# Antibody variants against a Gemmiger DUF3783 domain-containing protein

Target: MKAHIVREPRCVLLWRVGADTPGYDALQRIARANKVQLRCVADGDLGALVGDLCAGRPAPDCAPLLAVPDTPALILSGMRHDNGELSAFLDTLKTAGFAVPVRCMVTPTNKSWTLAQLLMELAREHEAVTGKAEP

Starting antibody Fv, numbered sequentially along each chain: VH: QVQLQQPGAELVKPGASVKLSCKASGYTFTNYIMNWVKQRPGQGLEWIGNIFPYGGFTNYNERFKSKATLTVDTSSSTAYMQLSSLTSDDSAVYYCARMDLRSFYLDYWGQGTLVTVSA VL: EIVMTQAAPSVPVTPGESVSISCRSSKSYLGSSGSSGLYWFLQRPGQSPQLLIYRGSKRLSGVPDRFSGSGSGTAFTLRISRVEAEDVGVYYCLQASRRSATFGAGTKLELK

The predicted pose of the binder on its target:
């Protein structure tokens, strides 16, 4: 067995996802079973770097003058794509009835973005994929 | 160096529309929010609204929702504000001002465009 | 909608004096820590507004330390110690929230 290498924190940032979200209890159970930390993020976190939020580092509160999308989103860190870990996690959530369609992985590039920037990019990508974007 | 270039003046007739420009240079245009501010002669400042050039997301002051339309052209790094159905109350200096996405402060302002609505 | 009140329309001052400029909001914006989106700007005659203070008390880089902001909730103060001739102009507060922003009417600082 290869030596374990320290990597990105295993967590999911939860935007507009909480106790009133259908399937939230299942999300909590599945995250615990996979040793994945769930971290709720709010408007005060919009100026924080994604990587800092995933590490649980404190973010200064902010009062952004910014209309960010309210669409629920999952921002996933530390689960490997190449060995099927991420796919298995997402499939388990779907089978349990938890369905939040907007999601992305934390990458070396986007971990340096603010939460606001990431949410705006996710909204733009989601519109392009669903065909709901209007000029 | 960060610059926000605005035309110095626009002379327009009542009832017409005008499209004001704010050309940005010295930074990555799509990484910052652009705000617009009105100042009538000898009077204070009014916030009109803002736009995030990446995606075109906008916020408007309720008092300006039927007056102003904010757009961007990312290929030319230019923000625009169209003012419609002009009246003498629209005669003012209009500023653009940049806002960052980390600390949300308004650090750079254009020189302003004086709009004069005259018959 | 938030209303911002700067009760003093002008403040006469002698160079070297210290002065305070007050701003009050009709409603408090409360982020997760209670911070406000409060800004202070100076507009010198014939110039664009320039930012001095953001988030109630943080000085923008390059702003002299004789400028300080304080307050929370609905009451805010800009203090200028040892006023200089270059400090003449109109001072505006701005309260920003997620979807709105409102300027105060301004307070003109004048030399006597």
């Amino acid at each position: 067995m290869k030596a374990h290498i320290v990597r990105e924190p295993r967590c999911v940032l939860l935007w507009r996802v909480g106790a009133d979200t259908p399937g939230y209890d299942a999300l909590q159970r599945i995250a615990r079973a996979n040793k994945v930390q769930l971290r709720c993020v709010a408007d005060g976190d919009l100026g924080a770097l994604v990587g800092d939020l995933c590490a649980g580092r404190p973010a200064p509160d902010c009062a952004p003058l910014l209309a960010v999308p309210d669409t629920p989103a999952l921002i996933l860190s530390g689960m490997r794509h190449d060995n099927g870990e991420l796919s298995a996690f997402l499939d388990t959530l779907k089978t349990a009835g938890f369905a939040v369609p907007v999601r992305c992985m934390v990458t070396p590039t986007n971990k340096s973005w603010t939460l606001a920037q990431l949410l705006m990019e996710l909204a733009r990508e989601h519109e392009a994929v669903t065909g709901k974007a209007e000029p | 160096q960060v610059q926000l270039q605005q035309p110095g003046a626009e002379l327009v007739k009542p009832g017409a529309s005008v499209k004001l420009s704010c050309k940005a240079s010295g930074y990555t245009f799509t990484n910052y929010i652009m705000n617009w501010v009105k100042q009538r002669p000898g009077q204070g400042l009014e916030w009109i609204g803002n736009i995030f050039p990446y995606g075109g997301f906008t916020n408007y002051n309720e008092r300006f929702k039927s007056k102003a339309t904010l757009t961007v052209d990312t290929s030319s790094s230019t923000a625009y504000m169209q003012l419609s159905s002009l009246t003498s109350d629209d005669s003012a200096v209009y500023y653009c001002a940049r806002m960052d996405l980390r600390s949300f402060y308004l650090d750079y302002w254009g020189q302003g465009t004086l709009v004069t609505v005259s018959a | 909608e938030i209303v911002m009140t700067q009760a003093a329309p002008s403040v006469p001052v002698t160079p070297g004096e210290s002065v305070s400029i007050s701003c009050r909001s009709s409603k408090s914006y409360l982020g997760s820590s209670g911070s406000s989106g409060l800004y202070w700007f100076l507009q010198r005659p014939g110039q664009s507004p320039q930012l001095l203070i953001y988030r109630g008390s943080k000085r923008l880089s390059g702003v002299p330390d004789r400028f300080s902001g304080s307050g929370s909730g609905t009451a805010f103060t800009l203090r200028i110690s040892r006023v200089e001739a270059e400090d003449v102009g109109v001072y505006y507060c701005l309260q920003a929230s997620r979807r709105s922003a409102t300027f105060g009417a301004g307070t003109k600082l004048e030399l006597k």

All structures here are computed rather than measured, as is every verdict on whether a change strengthens, weakens or preserves binding.

## The heavy-chain and light-chain loops

What does heavy-chain F57R/R102N do to the starting design, our first baseline?

Predicted binding is greatly reduced. In the baseline, F57 in CDR-H2 rests on target P69, M120 and A123, and R102 in CDR-H3 lies against target L49. The variant cannot be placed reliably, but a charged arginine plausibly suits the nonpolar patch under F57 poorly.

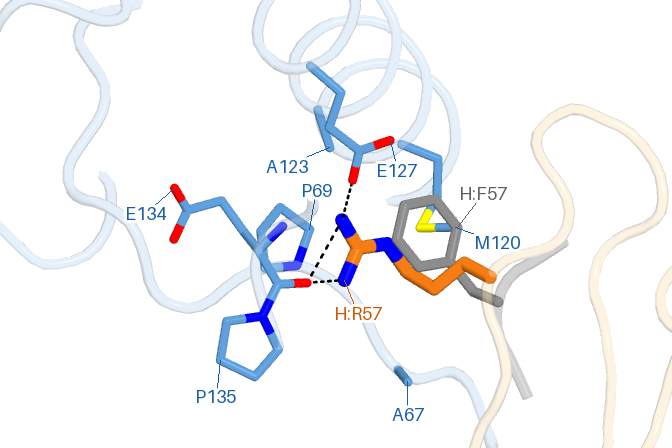
Heavy-chain F57R near target P69, M120 and A123, with the old side chain gray, the new one orange and the target blue. Here and below, any dashes link polar atoms that lie close in one sampled model; the text goes by what most predictions agree on, which may be fewer bonds.

How does light-chain R98E/R99L, in CDR-L3, fare?

It is expected to be a much weaker binder. R98 forms salt bridges with target D43 and D70, and R99 with D70. No dependable pose emerges, though exchanging positive charges for an acid and a leucine probably disagrees with these aspartates.

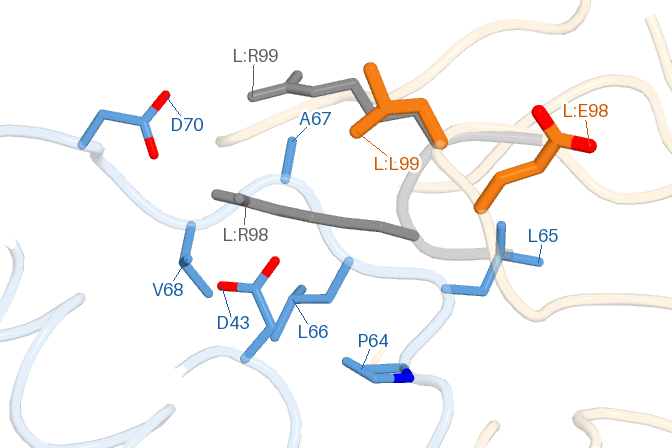
Light-chain R98E/R99L laid onto the baseline pose, near target D43 and D70.

What follows from light-chain G34Y/A101W?

Predicted binding is far weaker. G34 in CDR-L1 has no lasting contact, while A101 in CDR-L3 sits against target L65. The new arrangement is uncertain, but tryptophan may crowd a space that alanine already fills.

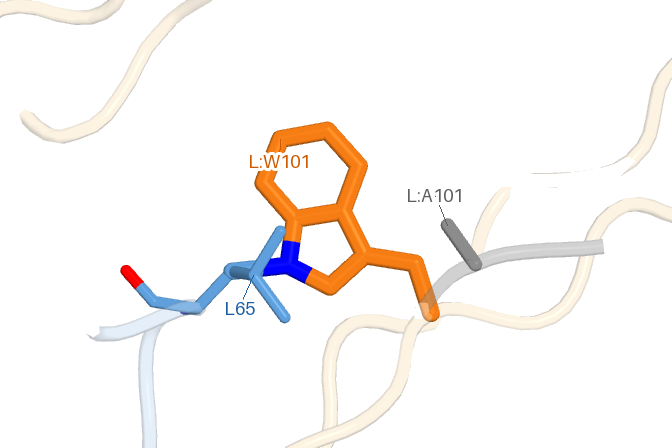
Light-chain A101W beside target L65.

What about heavy-chain F57Y/M99Q?

Predicted binding is reduced. Both changes add polarity at nonpolar contacts: F57 on its patch, and M99 of CDR-H3 on target L65. Burying polar groups may be costly, although the modelled pose is too unsure to tell.

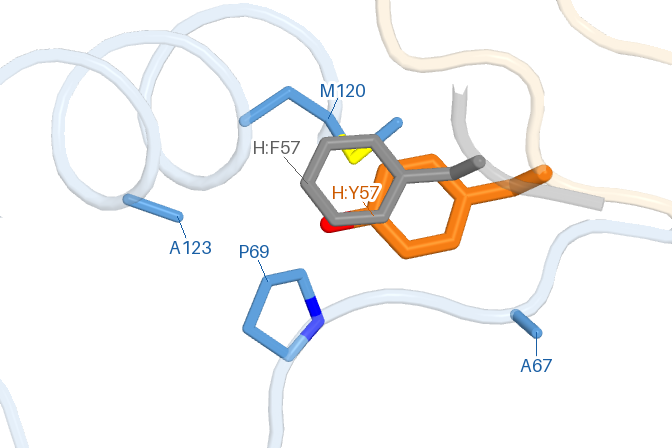
Heavy-chain F57Y near target P69, M120 and A123.

What is the effect of light-chain S35R/R55D?

The variant is predicted to bind more weakly. S35 in CDR-L1 and R55 in CDR-L2 both lie against target D61, and R55 hydrogen-bonds to its backbone. An aspartate could repel D61, but there is no trustworthy pose to check.

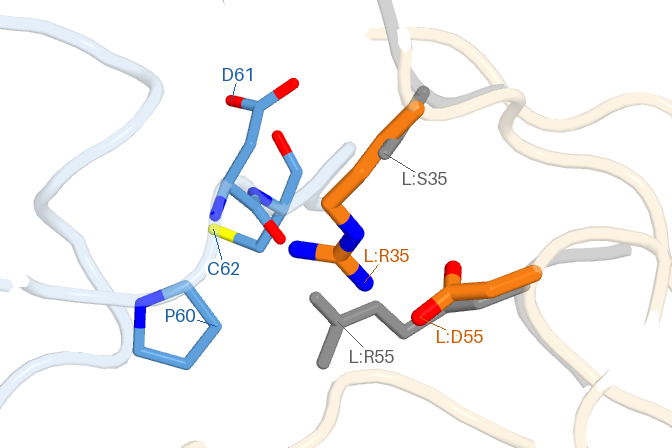
Light-chain S35R/R55D laid onto the baseline pose, near target D61.

## CDR-H2 and its light-chain neighbors

How does heavy-chain Y54E with light-chain G37S compare?

Predicted binding is weaker. Y54 in CDR-H2 packs against and hydrogen-bonds to target E121 and R124, both on a helix. Glutamate forms a salt bridge with R124 but gives up E121, whose like charge may offset the gain. Light-chain S37, like the glycine, only grazes the target around A63.

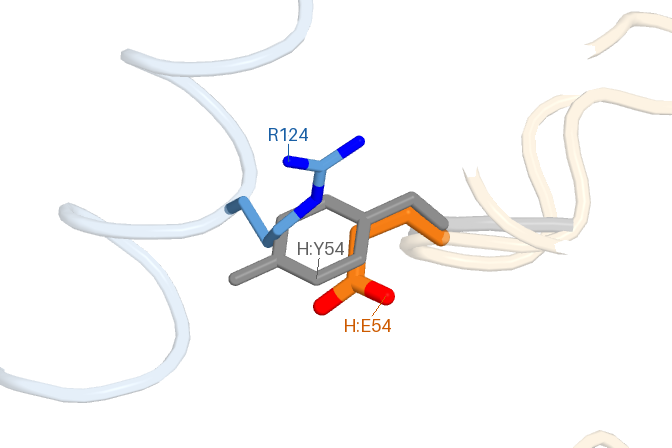
Heavy-chain Y54E beside target R124, with the old binder laid onto the new pose.

What happens with heavy-chain Y54G and light-chain S33G?

Predicted binding is improved, and this variant becomes the baseline. Heavy-chain G54 replaces the tyrosine's contacts with a backbone hydrogen bond to target R124, while light-chain G33 loses the serine's bond to target D61.

Heavy-chain L101 now packs on target L66 and bonds through its backbone to T114. Heavy-chain R102 leaves target L49 for the backbone of S112. Trimming the side chains may let CDR-H3 settle differently, though neither change can be credited alone.

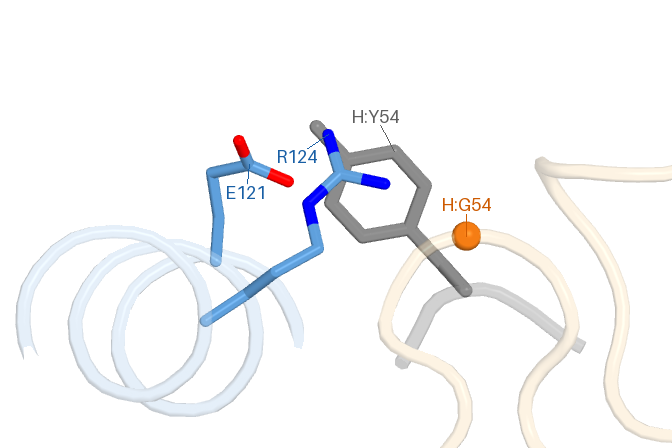
Heavy-chain Y54G near target E121 and R124.

Where does heavy-chain F52V with light-chain R99N lead?

It is expected to be a far weaker binder. Heavy-chain V52 still meets target M120, and light-chain R99 was already only brushing the target in this baseline. However, heavy-chain L101 loses target L66, T114 and Q117. The smaller valine may support this arrangement less well than a ring.

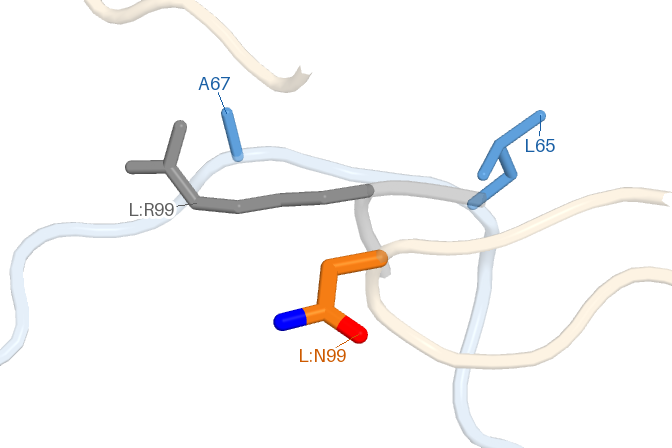
Light-chain R99N near target L65 and A67.

What comes of heavy-chain G55A with light-chain G31R?

Predicted binding is reduced. Alanine presses on target R124, which glycine scarcely reached, and heavy-chain R102 loses its bond to target S112. Light-chain residue 31 just skims target D61 before and after. Even a methyl group may disturb this part of CDR-H2.

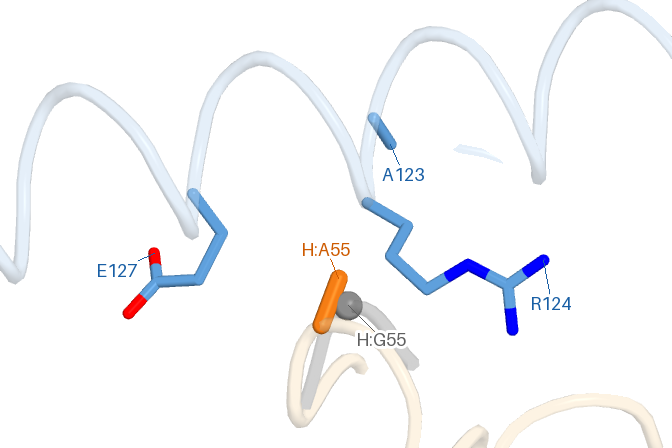
Heavy-chain G55A near target A123, R124 and E127, with the old binder laid onto the new pose.

How does heavy-chain F52Y with light-chain S36R turn out?

The variant is predicted to bind more weakly. Heavy-chain Y52 keeps target M120 and adds a hydrogen bond to E121. Light-chain R36 turns a glancing contact into packing on target D61 and C62, plus a salt bridge with D61. These gains leave the outcome unexplained.

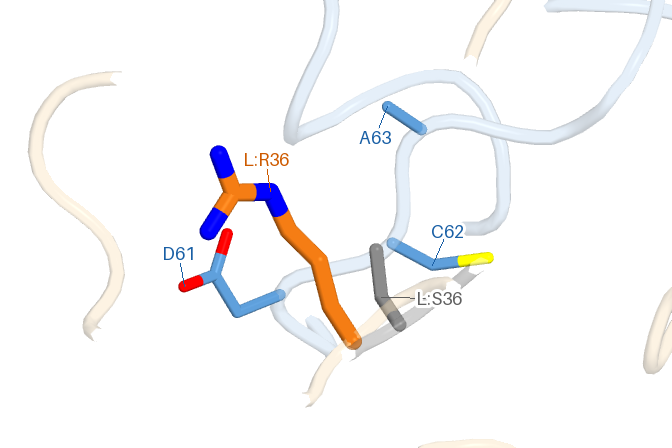
Light-chain S36R near target D61, C62 and A63.

What do heavy-chain G54S and light-chain G33D do together?

Predicted binding is much weaker. Heavy-chain S54 bonds to target E121 in place of the backbone bond to R124, and heavy-chain L101 slips off target L66. Light-chain D33 makes no stable contact, perhaps because target D61 repels it.

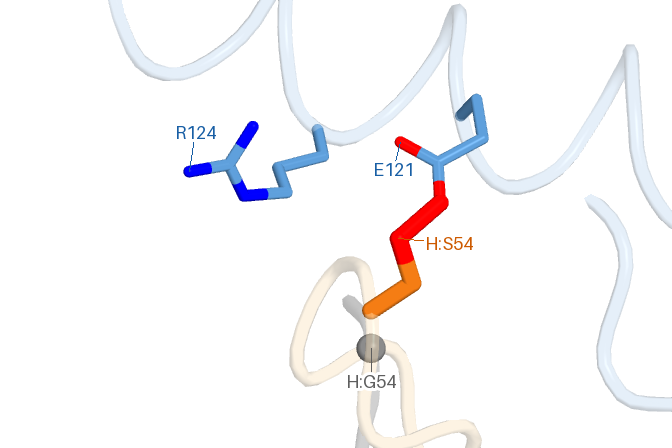
Heavy-chain G54S near target E121 and R124.

## CDR-H3 and CDR-L1

What is the result of heavy-chain S103H with light-chain G31R?

Predicted binding is stronger, and both changes pass into the baseline. Neither residue 103 side chain engages the target steadily, and light-chain R31 still only grazes target D61. The gains lie elsewhere: heavy-chain T30 bonds through its backbone to target R124, and heavy-chain F52 packs on that same arginine. The effect seems indirect. G31R also appeared in a weaker variant, so its own contribution is unclear.

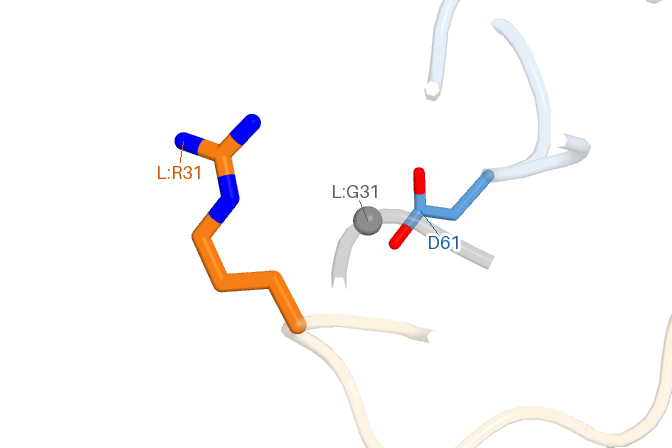
Light-chain G31R beside target D61, with the old binder laid onto the new pose.

## CDR-H2 and the base of CDR-H3

How does heavy-chain F57Y/M99L perform?

Predicted binding is sharply reduced. Y57 keeps target P69 and A123 but trades M120 for E134. M99 touches both target L65 and L66 in this baseline, whereas L99 reaches only L65. Branched leucine may lack the reach of flexible methionine.

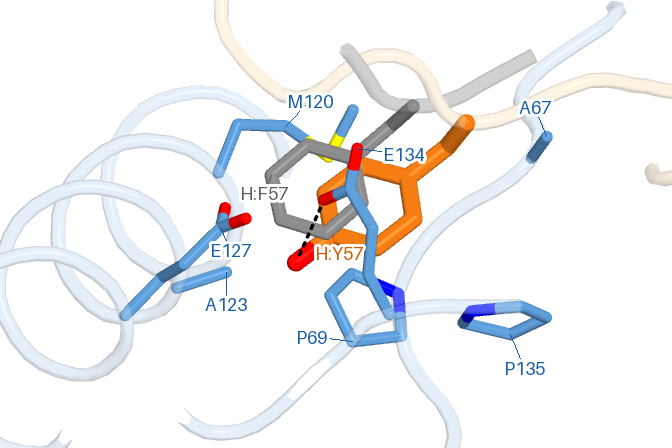
Heavy-chain F57Y near target P69, M120, A123 and E134.

What about heavy-chain F52Y/F57Y?

This is expected to be a much weaker binder. Y57 retains its packing and adds hydrogen bonds to the backbone of target A123 and R124. Y52 bonds to target E121 but leaves R124, and heavy-chain T30 loses R124 too. The hydroxyls may find partners at the expense of the overall fit.

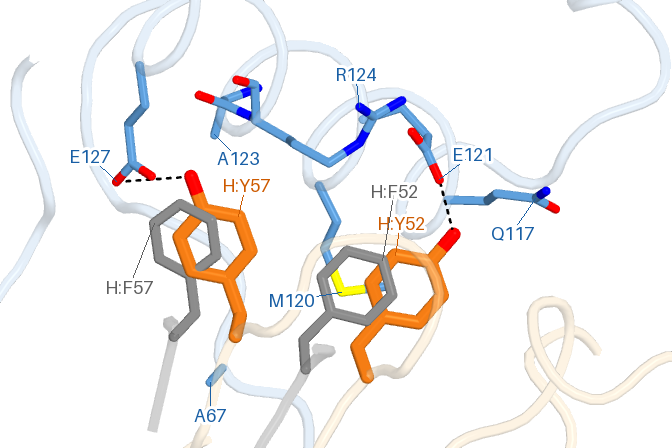
Heavy-chain F52Y/F57Y near target M120, E121, A123 and R124.

What does heavy-chain G55A/M99L bring?

The variant is predicted to bind far more weakly. A55 only skims the target helix, and both heavy-chain L99 and L101 lose target L66. Light-chain R31 and R98 gain salt bridges with target D61 and D70 respectively, which apparently cannot make up for the lost packing.

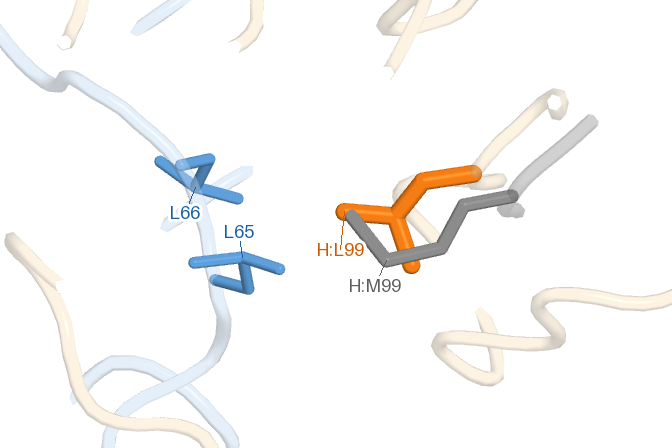
Heavy-chain M99L beside target L65 and L66.

How does heavy-chain F52Y/G55A compare?

Predicted binding is weaker. Y52 again swaps target R124 for a bond to E121, and A55 contributes little contact. Heavy-chain T30 and light-chain S97 and R98 lose hydrogen bonds, suggesting that a small shift in CDR-H2 spreads across the interface.

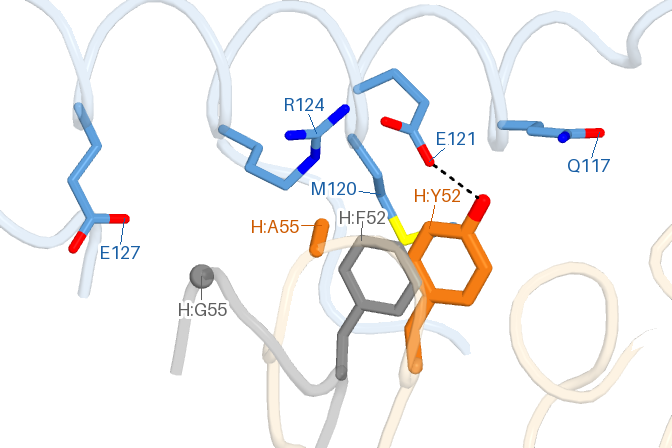
Heavy-chain F52Y/G55A near target M120, E121 and R124.

What happens with heavy-chain F52Y/M99L?

Predicted binding is greatly reduced. Y52 gains target E121 and loses R124, L99 misses target L66, and heavy-chain F104 leaves target A116. Loosened packing on both the helix and the loop is a plausible cause.

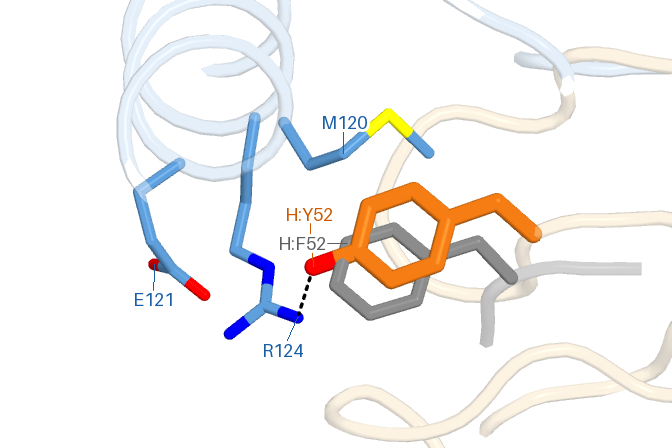
Heavy-chain F52Y near target M120, E121 and R124.

## The whole interface

The best design carries heavy-chain Y54G/S103H and light-chain G31R/S33G. It is predicted to bind far more tightly than the start, with a confidently modelled interface.

Its sequence: VH: QVQLQQPGAELVKPGASVKLSCKASGYTFTNYIMNWVKQRPGQGLEWIGNIFPGGGFTNYNERFKSKATLTVDTSSSTAYMQLSSLTSDDSAVYYCARMDLRHFYLDYWGQGTLVTVSA VL: EIVMTQAAPSVPVTPGESVSISCRSSKSYLRSGGSSGLYWFLQRPGQSPQLLIYRGSKRLSGVPDRFSGSGSGTAFTLRISRVEAEDVGVYYCLQASRRSATFGAGTKLELK

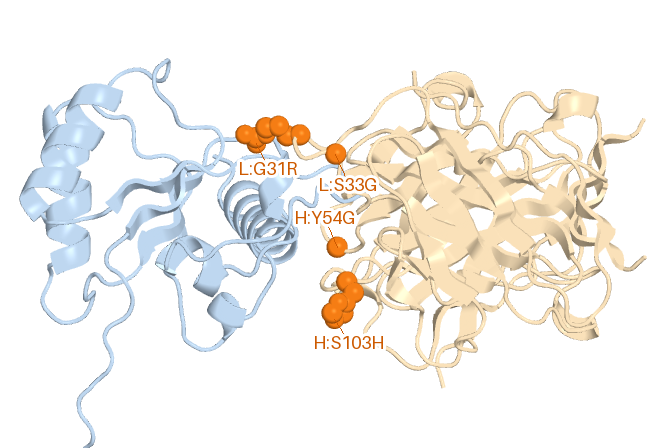
The final complex, with the target pale blue, the binder pale orange and side chains that differ from the start as orange spheres.

The predictions favor a nonpolar cradle for target L65 and L66, made from heavy-chain I33, W47, M99 and L101 and light-chain A96 and A101. Heavy-chain F104 covers nearby target C62 and P64. Light-chain R98 pairs its positive charge with target D43 and hydrogen-bonds along the loop's backbone.

Against the helix bearing target M120, A123 and R124, they favor phenylalanine at heavy-chain 52 and 57 and glycine at 54 and 55.

Because changes came in pairs, the cautions are inferences. The predictions disfavor tyrosine at heavy-chain 52 or 57, leucine or glutamine at heavy-chain 99, bulk at light-chain 101, and acids facing target D43, D61 or D70. Added salt bridges and side-chain hydrogen bonds often accompany weaker predicted binding, so close packing and backbone bonds appear to be the better guide.